Researcher: The target is a polyhydroxyalkanoic acid system protein from Planctomycetia: MANYYVVVPHALGQDEALARLQRFLEDIERRYAPQVSDVRGEWEQNRLEFGFVASGLSIDGAMVVEHESVEVSGPLPLIAAMFRGRIEQTIRDELARLLQ

The starting nanobody, numbered sequentially along its chain, is: QVQLVESGGGSVQAGGSLRLSCAASGYDPDIAAMAWFRQAPGKGDERVAVIVTGSGSTNYADSVKGRFTISQDNAKNTVYLQMNSLKPEDTALYYCASERFEPFYFVPDNWGQGTQVTVSS

Structure prediction before any mutation:
Amino acid sequence: MANYYVVVPHALGQDEALARLQRFLEDIERRYAPQVSDVRGEWEQNRLEFGFVASGLSIDGAMVVEHESVEVSGPLPLIAAMFRGRIEQTIRDELARLLQ
Amino acid sequence: QVQLVESGGGSVQAGGSLRLSCAASGYDPDIAAMAWFRQAPGKGDERVAVIVTGSGSTNYADSVKGRFTISQDNAKNTVYLQMNSLKPEDTALYYCASERFEPFYFVPDNWGQGTQVTVSS
Repeated sequence: MANYYVVVPHALGQDEALARLQRFLEDIERRYAPQVSDVRGEWEQNRLEFGFVASGLSIDGAMVVEHESVEVSGPLPLIAAMFRGRIEQTIRDELARLLQ
Repeated sequence: QVQLVESGGGSVQAGGSLRLSCAASGYDPDIAAMAWFRQAPGKGDERVAVIVTGSGSTNYADSVKGRFTISQDNAKNTVYLQMNSLKPEDTALYYCASERFEPFYFVPDNWGQGTQVTVSS
């Protein structure tokens, strides 16, 4: 099983970073519609467990908001494994945009 | 720009086999995968098999898993779909597509015209 893992640093503090990231799933859904569907997720304190479907592939993950960083990780379907670098960079860019 | 031409369709009795071919001409460096789709009467398109051209990784729809095999011959720029243990519900127009990878998904860019497969009881 391949996995993806992204860490983005920030200097916002946990509360401000958490506030900005409340819209993460909505932004993903809006930006990549209609190719992304079944967007779901629930926040528990500083952790978001999420999932969505892209081209029939289920993508799952977790986002953890820390005081000086945000981490996103999850499994990759095997068919997507060779594109892990592009997937990670896209997630990193999206997080950086929200946290600046 | 890539052009795709399917062949190998036809009529076969249930339990039989067919091998479809998808010949590609032209070149597109953005192609990440080749896929087979089918459209049965009264139904939408179904991606039945996909192969990532660089790694050879494959994926199949549950409806065909274990019966169909996608493969590629890079020397001939051709992708194959070996269909075994065919059932009447496999009756459909089959076409291939080339696909790009976007950040999270494969997107079909080019399609062939299709080849008909008819499976009778």

Where do they meet?

Modeller: At a largely hydrophobic site of target helices, strands and loop residues. The nanobody's CDR1 and CDR2 lie against target Ile79, Met82 and Phe83, while CDR3 also reaches Tyr32, Phe52, Ile87 and their neighbours. All structures and binding outcomes here are computed, not measured.

Researcher: Is a CDR3 mutant with isoleucine in place of Phe101 and leucine in place of Phe106 worth synthesizing?

Modeller: No, it is predicted to bind worse. Both rings originally pack against target Phe83, and the mutant has no reliable pose. Smaller aliphatic groups may cover that aromatic surface less well.

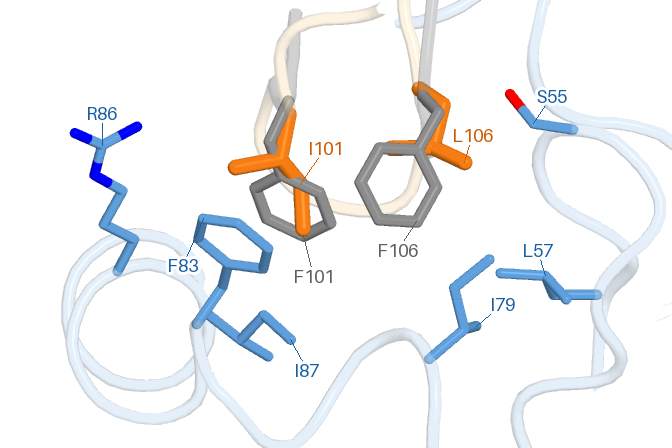
Ile101 and Leu106 near target Phe83 and Ile87, with old side chains gray, new ones orange and target residues blue. Dashes in these pictures mark polar contacts in a single prediction; only those that persist from model to model count as bonds in the text.

Researcher: Does tyrosine in place of CDR2's Val52, with lysines in place of Pro103 and Phe104, compromise binding?

Modeller: Yes, the prediction is worse, with no dependable pose. Phe104 normally nestles among target Tyr32, Phe52, Ile87 and Ile91, probably poor surroundings for a charge, though the other mutations may contribute.

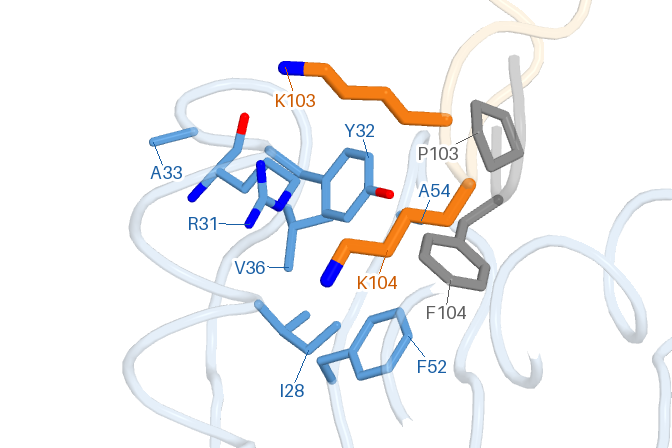
Lys103 and Lys104, overlaid on the earlier pose, near target Tyr32 and Phe52.

Researcher: Is valine in place of CDR2's Ser57, with glycine in place of Pro103, an upgrade?

Modeller: Yes, a large predicted upgrade, and it becomes the working design. Val57 keeps serine's contact with target Ile79 and adds Leu78, a natural hydrophobic match. Gly103 gives up proline's packing on target Tyr32 and Thr90, but Phe101, Phe104 and Phe106 gain target Arg86, Ile28 and Leu57, respectively. A more flexible loop may let those rings settle, although neither mutation is tested alone.

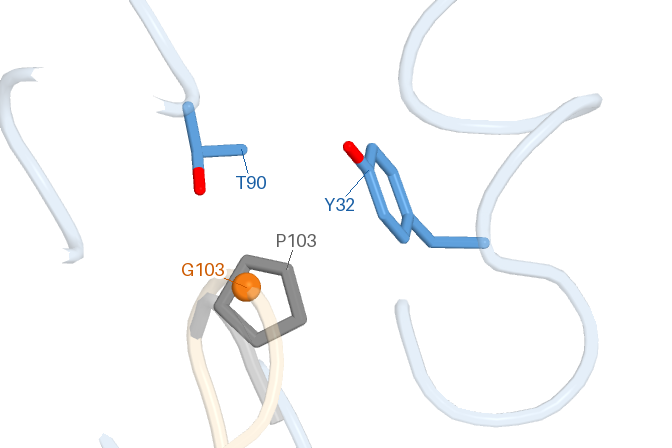
Glycine in place of Pro103, near target Tyr32 and Thr90.

Researcher: Which way does affinity move with alanine in place of Thr58 and arginine in place of Asn59 in CDR2, plus aspartate in place of CDR3's Tyr105?

Modeller: Sharply downward, in the model. Arg59 hydrogen-bonds to the target's Gly56 backbone and Asp105 to its Ser55, but tyrosine's packing on target Tyr32 and Gln35 disappears. The new bonds apparently cannot compensate.

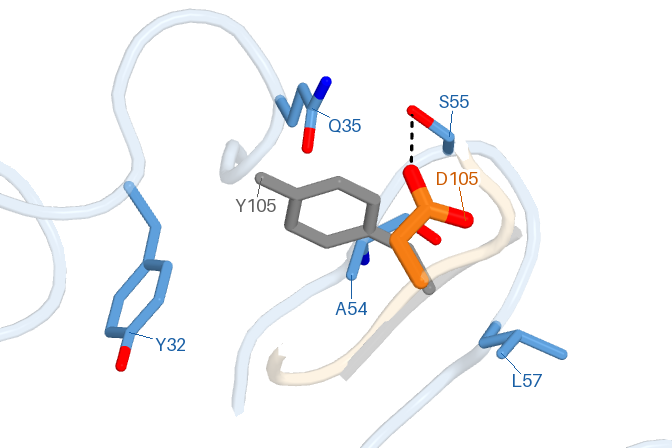
Aspartate in place of Tyr105, near target Tyr32, Gln35 and Ser55.

Researcher: Would you synthesize isoleucine in place of Arg100 with arginine in place of Glu102, both in CDR3?

Modeller: No, predicted binding is far worse. Neither position steadily touches the target before or after, yet Phe104 loses target Ile28, Thr90 and Ile91. The effect looks indirect, perhaps through loop shape.

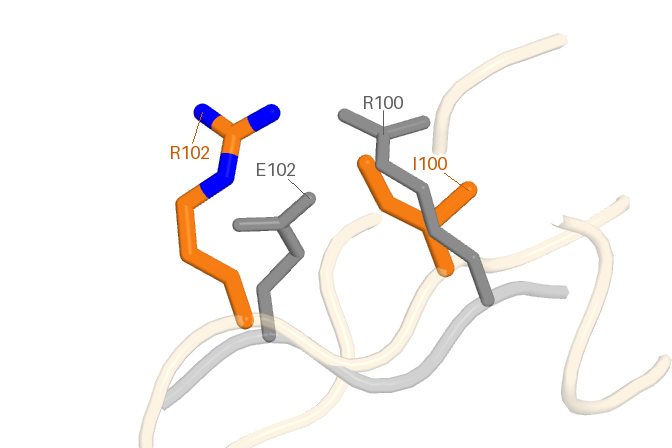
Ile100 and Arg102, with no target residue close enough to draw.

Researcher: Does binding suffer with leucine in place of Phe101 and threonine in place of Gly103?

Modeller: Yes, severely, by prediction, and no convincing pose emerges. Phe101 in the working design lies against target Phe83, Arg86 and Ile87. Leucine may fill that space poorly, or threonine may constrain the loop.

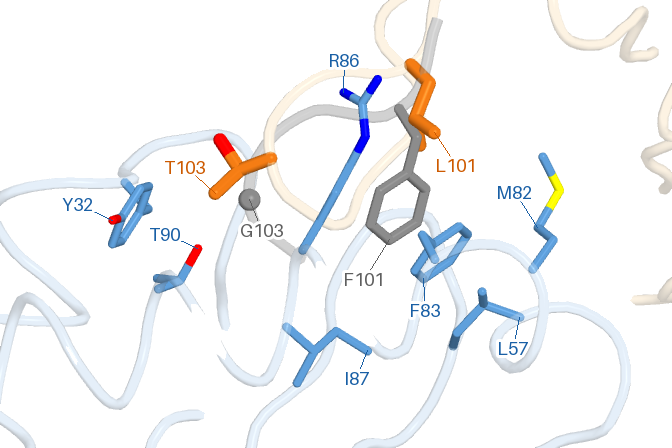
Leu101 and Thr103 near target Phe83, Arg86 and Thr90.

Researcher: Is it an upgrade to put proline in place of Val52, methionine in place of Thr58 and leucine in place of Phe104?

Modeller: No, it is a steep predicted downgrade, with uncertain placement. Proline could distort CDR2 where valine meets target Ile79 and Phe83, and leucine offers less surface than the ring at 104.

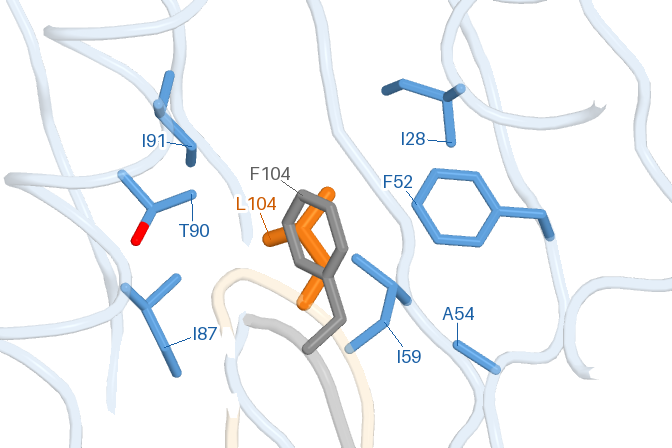
Leucine in place of Phe104, near target Phe52, Ile87 and Ile91.

Researcher: Predict the shift for tyrosine in place of CDR2's Val50, leucine in place of Phe101 and proline in place of Gly103.

Modeller: Downward; affinity likely drops. The nanobody sits differently: Pro103 meets target Tyr32, but Leu101 only grazes Arg86, and Tyr50 lacks even valine's light touch on Ile79. The changed pose makes individual effects hard to separate.

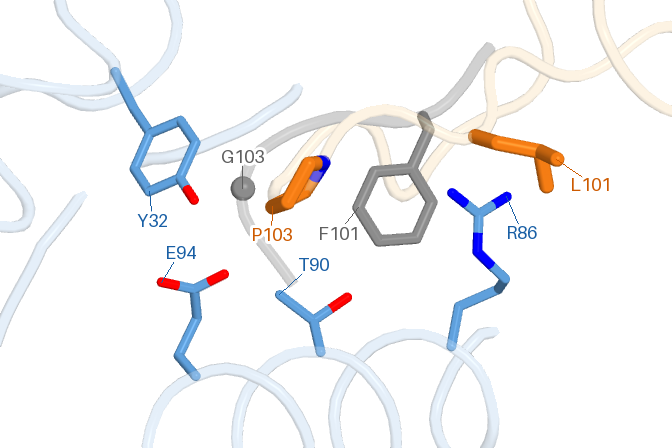
Leu101 and Pro103 near target Tyr32 and Arg86, with the earlier binder overlaid on the new pose.

Researcher: Is threonine in place of Val52, tryptophan in place of Val57 and leucine in place of Phe101 worth making?

Modeller: No, it probably binds far worse, and the model cannot place it confidently. Both valines rest on target Ile79. Threonine adds polarity there and tryptophan bulk, either of which could compound losing the Phe101 ring.

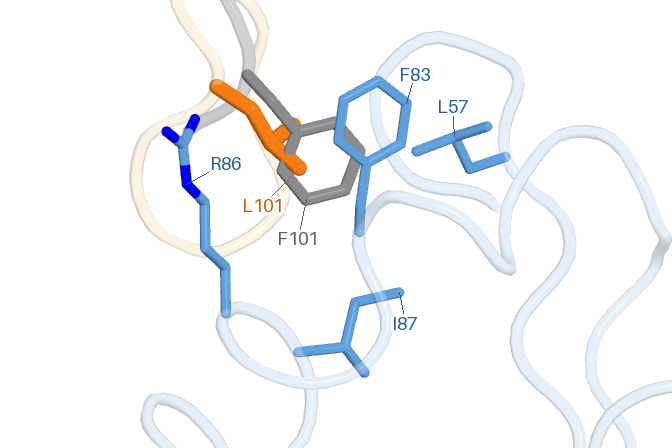
Leucine in place of Phe101, near target Phe83 and Ile87.

Researcher: Do threonine in place of Asn59, arginine in place of Phe104 and leucine in place of Tyr105 compromise binding?

Modeller: Yes, the predicted loss is large, with no trustworthy pose. Both rings that contact target Tyr32 are gone, and arginine would bring charge among the target's isoleucines.

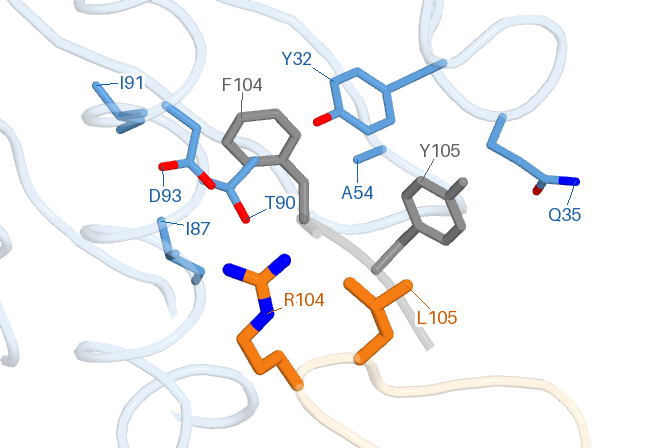
Arg104 and Leu105, overlaid on the earlier pose, near target Tyr32 and Ile87.

Researcher: Is asparagine in place of the nanobody's CDR2 Ser55, with valine in place of Phe101, a step up?

Modeller: No, a long step down in the prediction, without a settled pose. That serine only brushes target Met82, so the loss of Phe101's broader packing is the likelier cause.

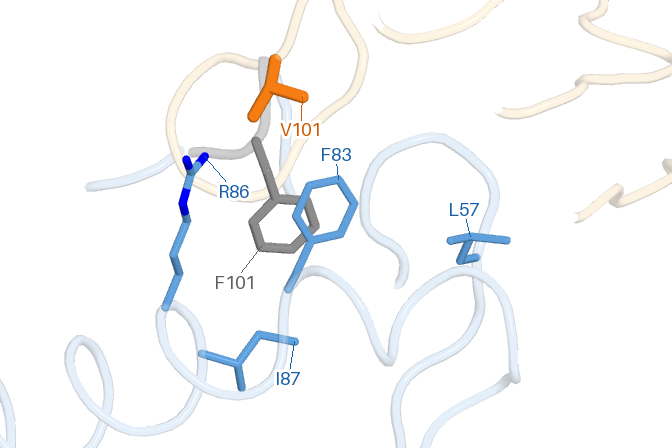
Valine in place of Phe101, near target Phe83, Arg86 and Ile87.

Researcher: Where does affinity go with isoleucine in place of Val57 and leucine in place of Phe104?

Modeller: It is predicted to fall steeply. Ile57 keeps valine's contacts with target Leu78 and Ile79. Leu104 retains target Tyr32, Phe52 and Thr90 but loses Ile28, Ile59, Ile87 and Ile91. This suggests the pocket needs the ring's size and shape as well as its hydrophobicity.

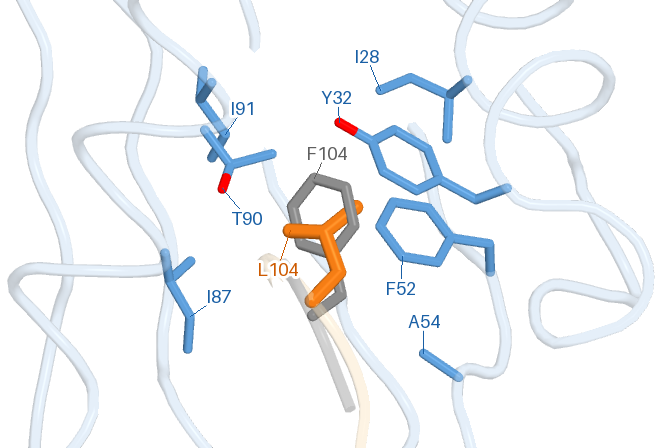
Leucine in place of Phe104, near target Ile28, Phe52 and Ile91.

Researcher: Is a mutant with threonine in place of Ser55, asparagine in place of Tyr105 and leucine in place of Phe106 worth synthesizing?

Modeller: No, expect far weaker binding; its pose is unresolved. Tyr105 spans target Tyr32, Gln35 and Ala54, while Phe106 covers Leu57, Ile79 and Phe83. Smaller replacements probably leave gaps.

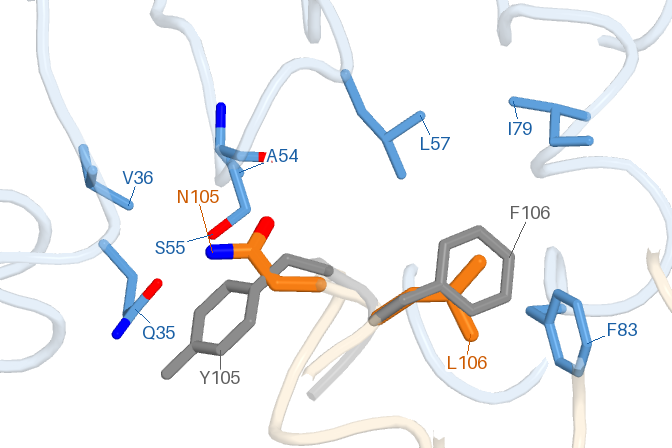
Asn105 and Leu106, overlaid on the earlier pose, near target Gln35 and Phe83.

Researcher: Do tryptophan in place of CDR2's Gly54, alanine in place of Phe101 and valine in place of Phe104 hurt binding?

Modeller: Yes, greatly, according to the model, which finds no firm pose. Two rings flanking target Ile87 shrink, and added bulk where glycine skims target Met82 evidently offers no rescue.

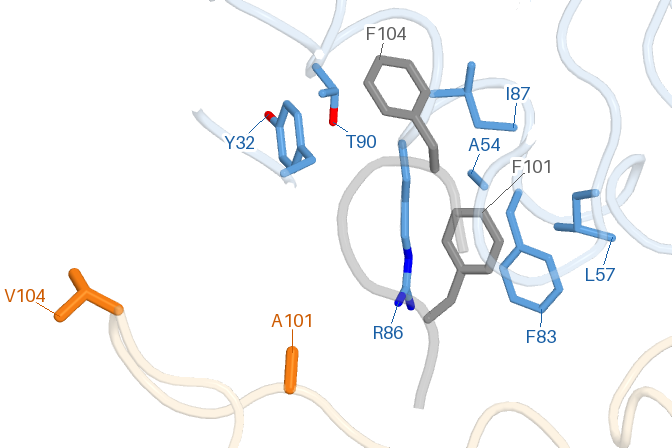
Ala101 and Val104, overlaid on the earlier pose, near target Phe83 and Ile87.

Researcher: Is tyrosine in place of Phe101, glutamate in place of Phe104 and tryptophan in place of Phe106 an upgrade?

Modeller: No, it is a major predicted downgrade, with no credible pose. Burying glutamate in Phe104's nonpolar pocket is probably costly, so this says little about the two aromatic swaps.

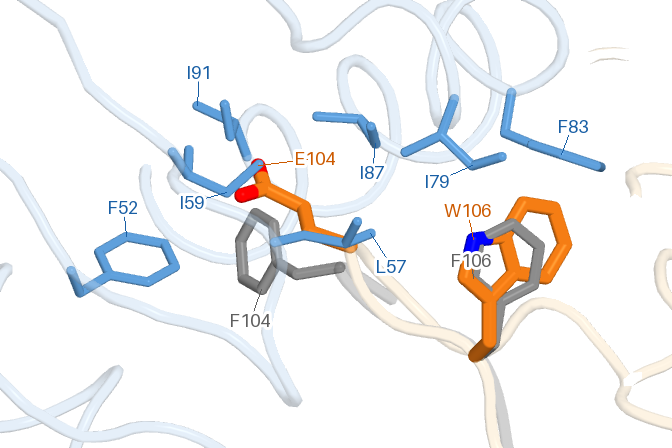
Glu104 and Trp106, overlaid on the earlier pose, near target Phe52, Ile79 and Ile87.

Researcher: Which direction for leucines in place of Ser55 and Phe104, with phenylalanine in place of Tyr105?

Modeller: Far downward in predicted affinity, and placement is uncertain. Position 105 keeps its ring and loses only a hydroxyl, so leucine underfilling the pocket at 104 is a plausible, unisolated cause.

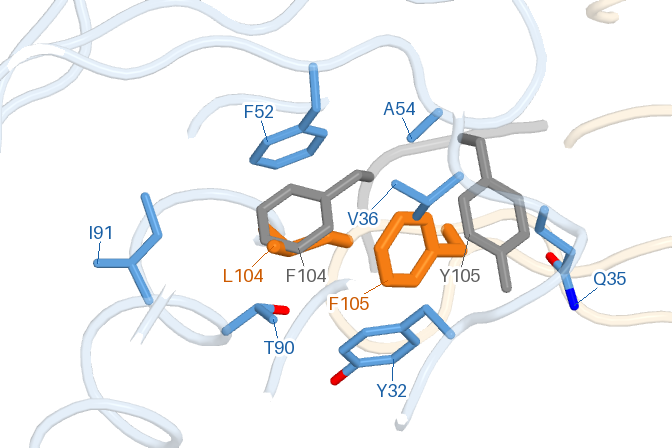
Leu104 and Phe105 near target Tyr32, Gln35 and Phe52.

Researcher: Would you make aspartates in place of CDR1's Ala32 and CDR2's Gly56, with isoleucine in place of Arg100?

Modeller: Yes, it is predicted to bind better and becomes the working design. Asp32 keeps alanine's contact with target Phe83 and adds a salt bridge to Arg86, a plausible source of the gain. Val52 and Val57 pick up target Met82, though Phe104 loses Ile28. Asp56 and Ile100 make no steady contact. Since Ile100 is tolerated here, Arg102 looks the likelier problem in their earlier pairing.

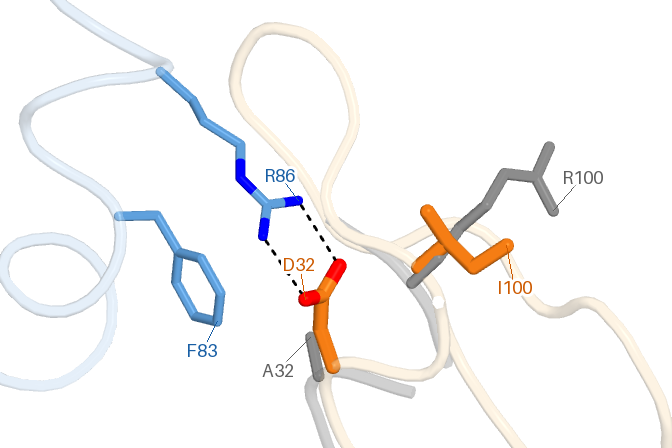
Asp32 and Ile100, with target Phe83 and Arg86.

Researcher: Do arginine in place of Ser55, valine in place of Phe101 and leucine in place of Phe106 compromise binding?

Modeller: Yes, heavily, in the prediction. Arg55, like serine, hardly reaches target Met82. Val101 loses target Ile87 and the backbone hydrogen bond to Arg86. Leu106 gains a backbone bond to target Ser55 but stops packing on Ile79 and Phe83, apparently a poor trade.

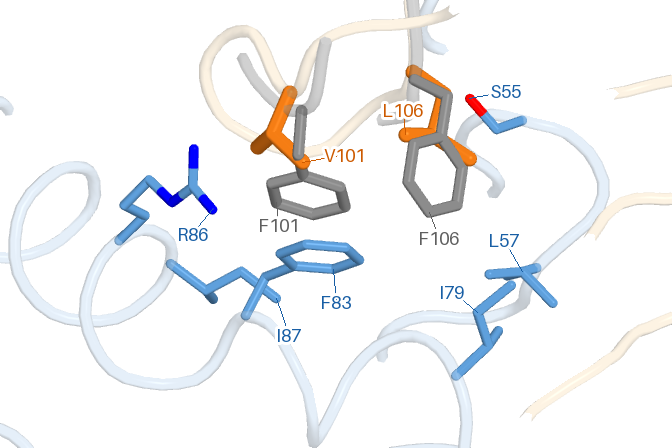
Val101 and Leu106 near target Ile79, Phe83 and Arg86.

Researcher: Which design is best overall?

Modeller: The one carrying Asp32, Asp56, Val57, Ile100 and Gly103, predicted to bind far better than the start, with a confidently modelled interface: QVQLVESGGGSVQAGGSLRLSCAASGYDPDIDAMAWFRQAPGKGDERVAVIVTGSDVTNYADSVKGRFTISQDNAKNTVYLQMNSLKPEDTALYYCASEIFEGFYFVPDNWGQGTQVTVSS

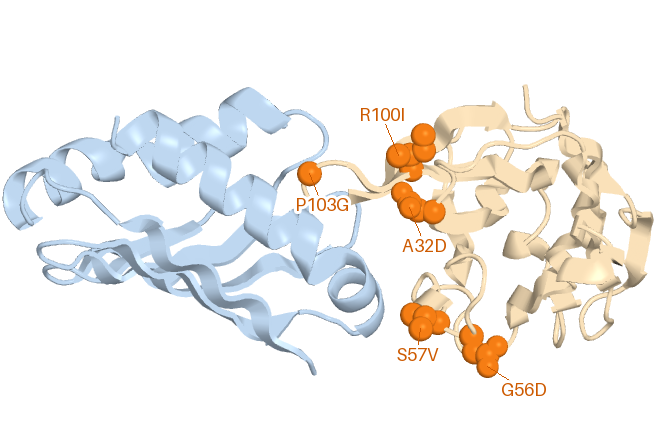
The final complex, with the target pale blue, the binder pale orange and side chains differing from the start as orange spheres.

Researcher: What does this target want from a binder?

Modeller: The predictions favor an aromatic CDR3: Phe104 among target Tyr32, Phe52, Ile87 and Ile91; Phe101 against Phe83, Arg86 and Ile87; Tyr105 beside Tyr32 and Gln35; and Phe106 over Ile79 and Phe83. They also favor compact hydrophobic residues at binder positions 50, 52 and 57 around target Ile79, glycine at 103, and an acidic side chain at 32 facing target Arg86.

They argue against shrinking those rings, placing charge at 104, or trading packing for hydrogen bonds. Because every mutant combines mutations, these preferences remain inferences about individual positions.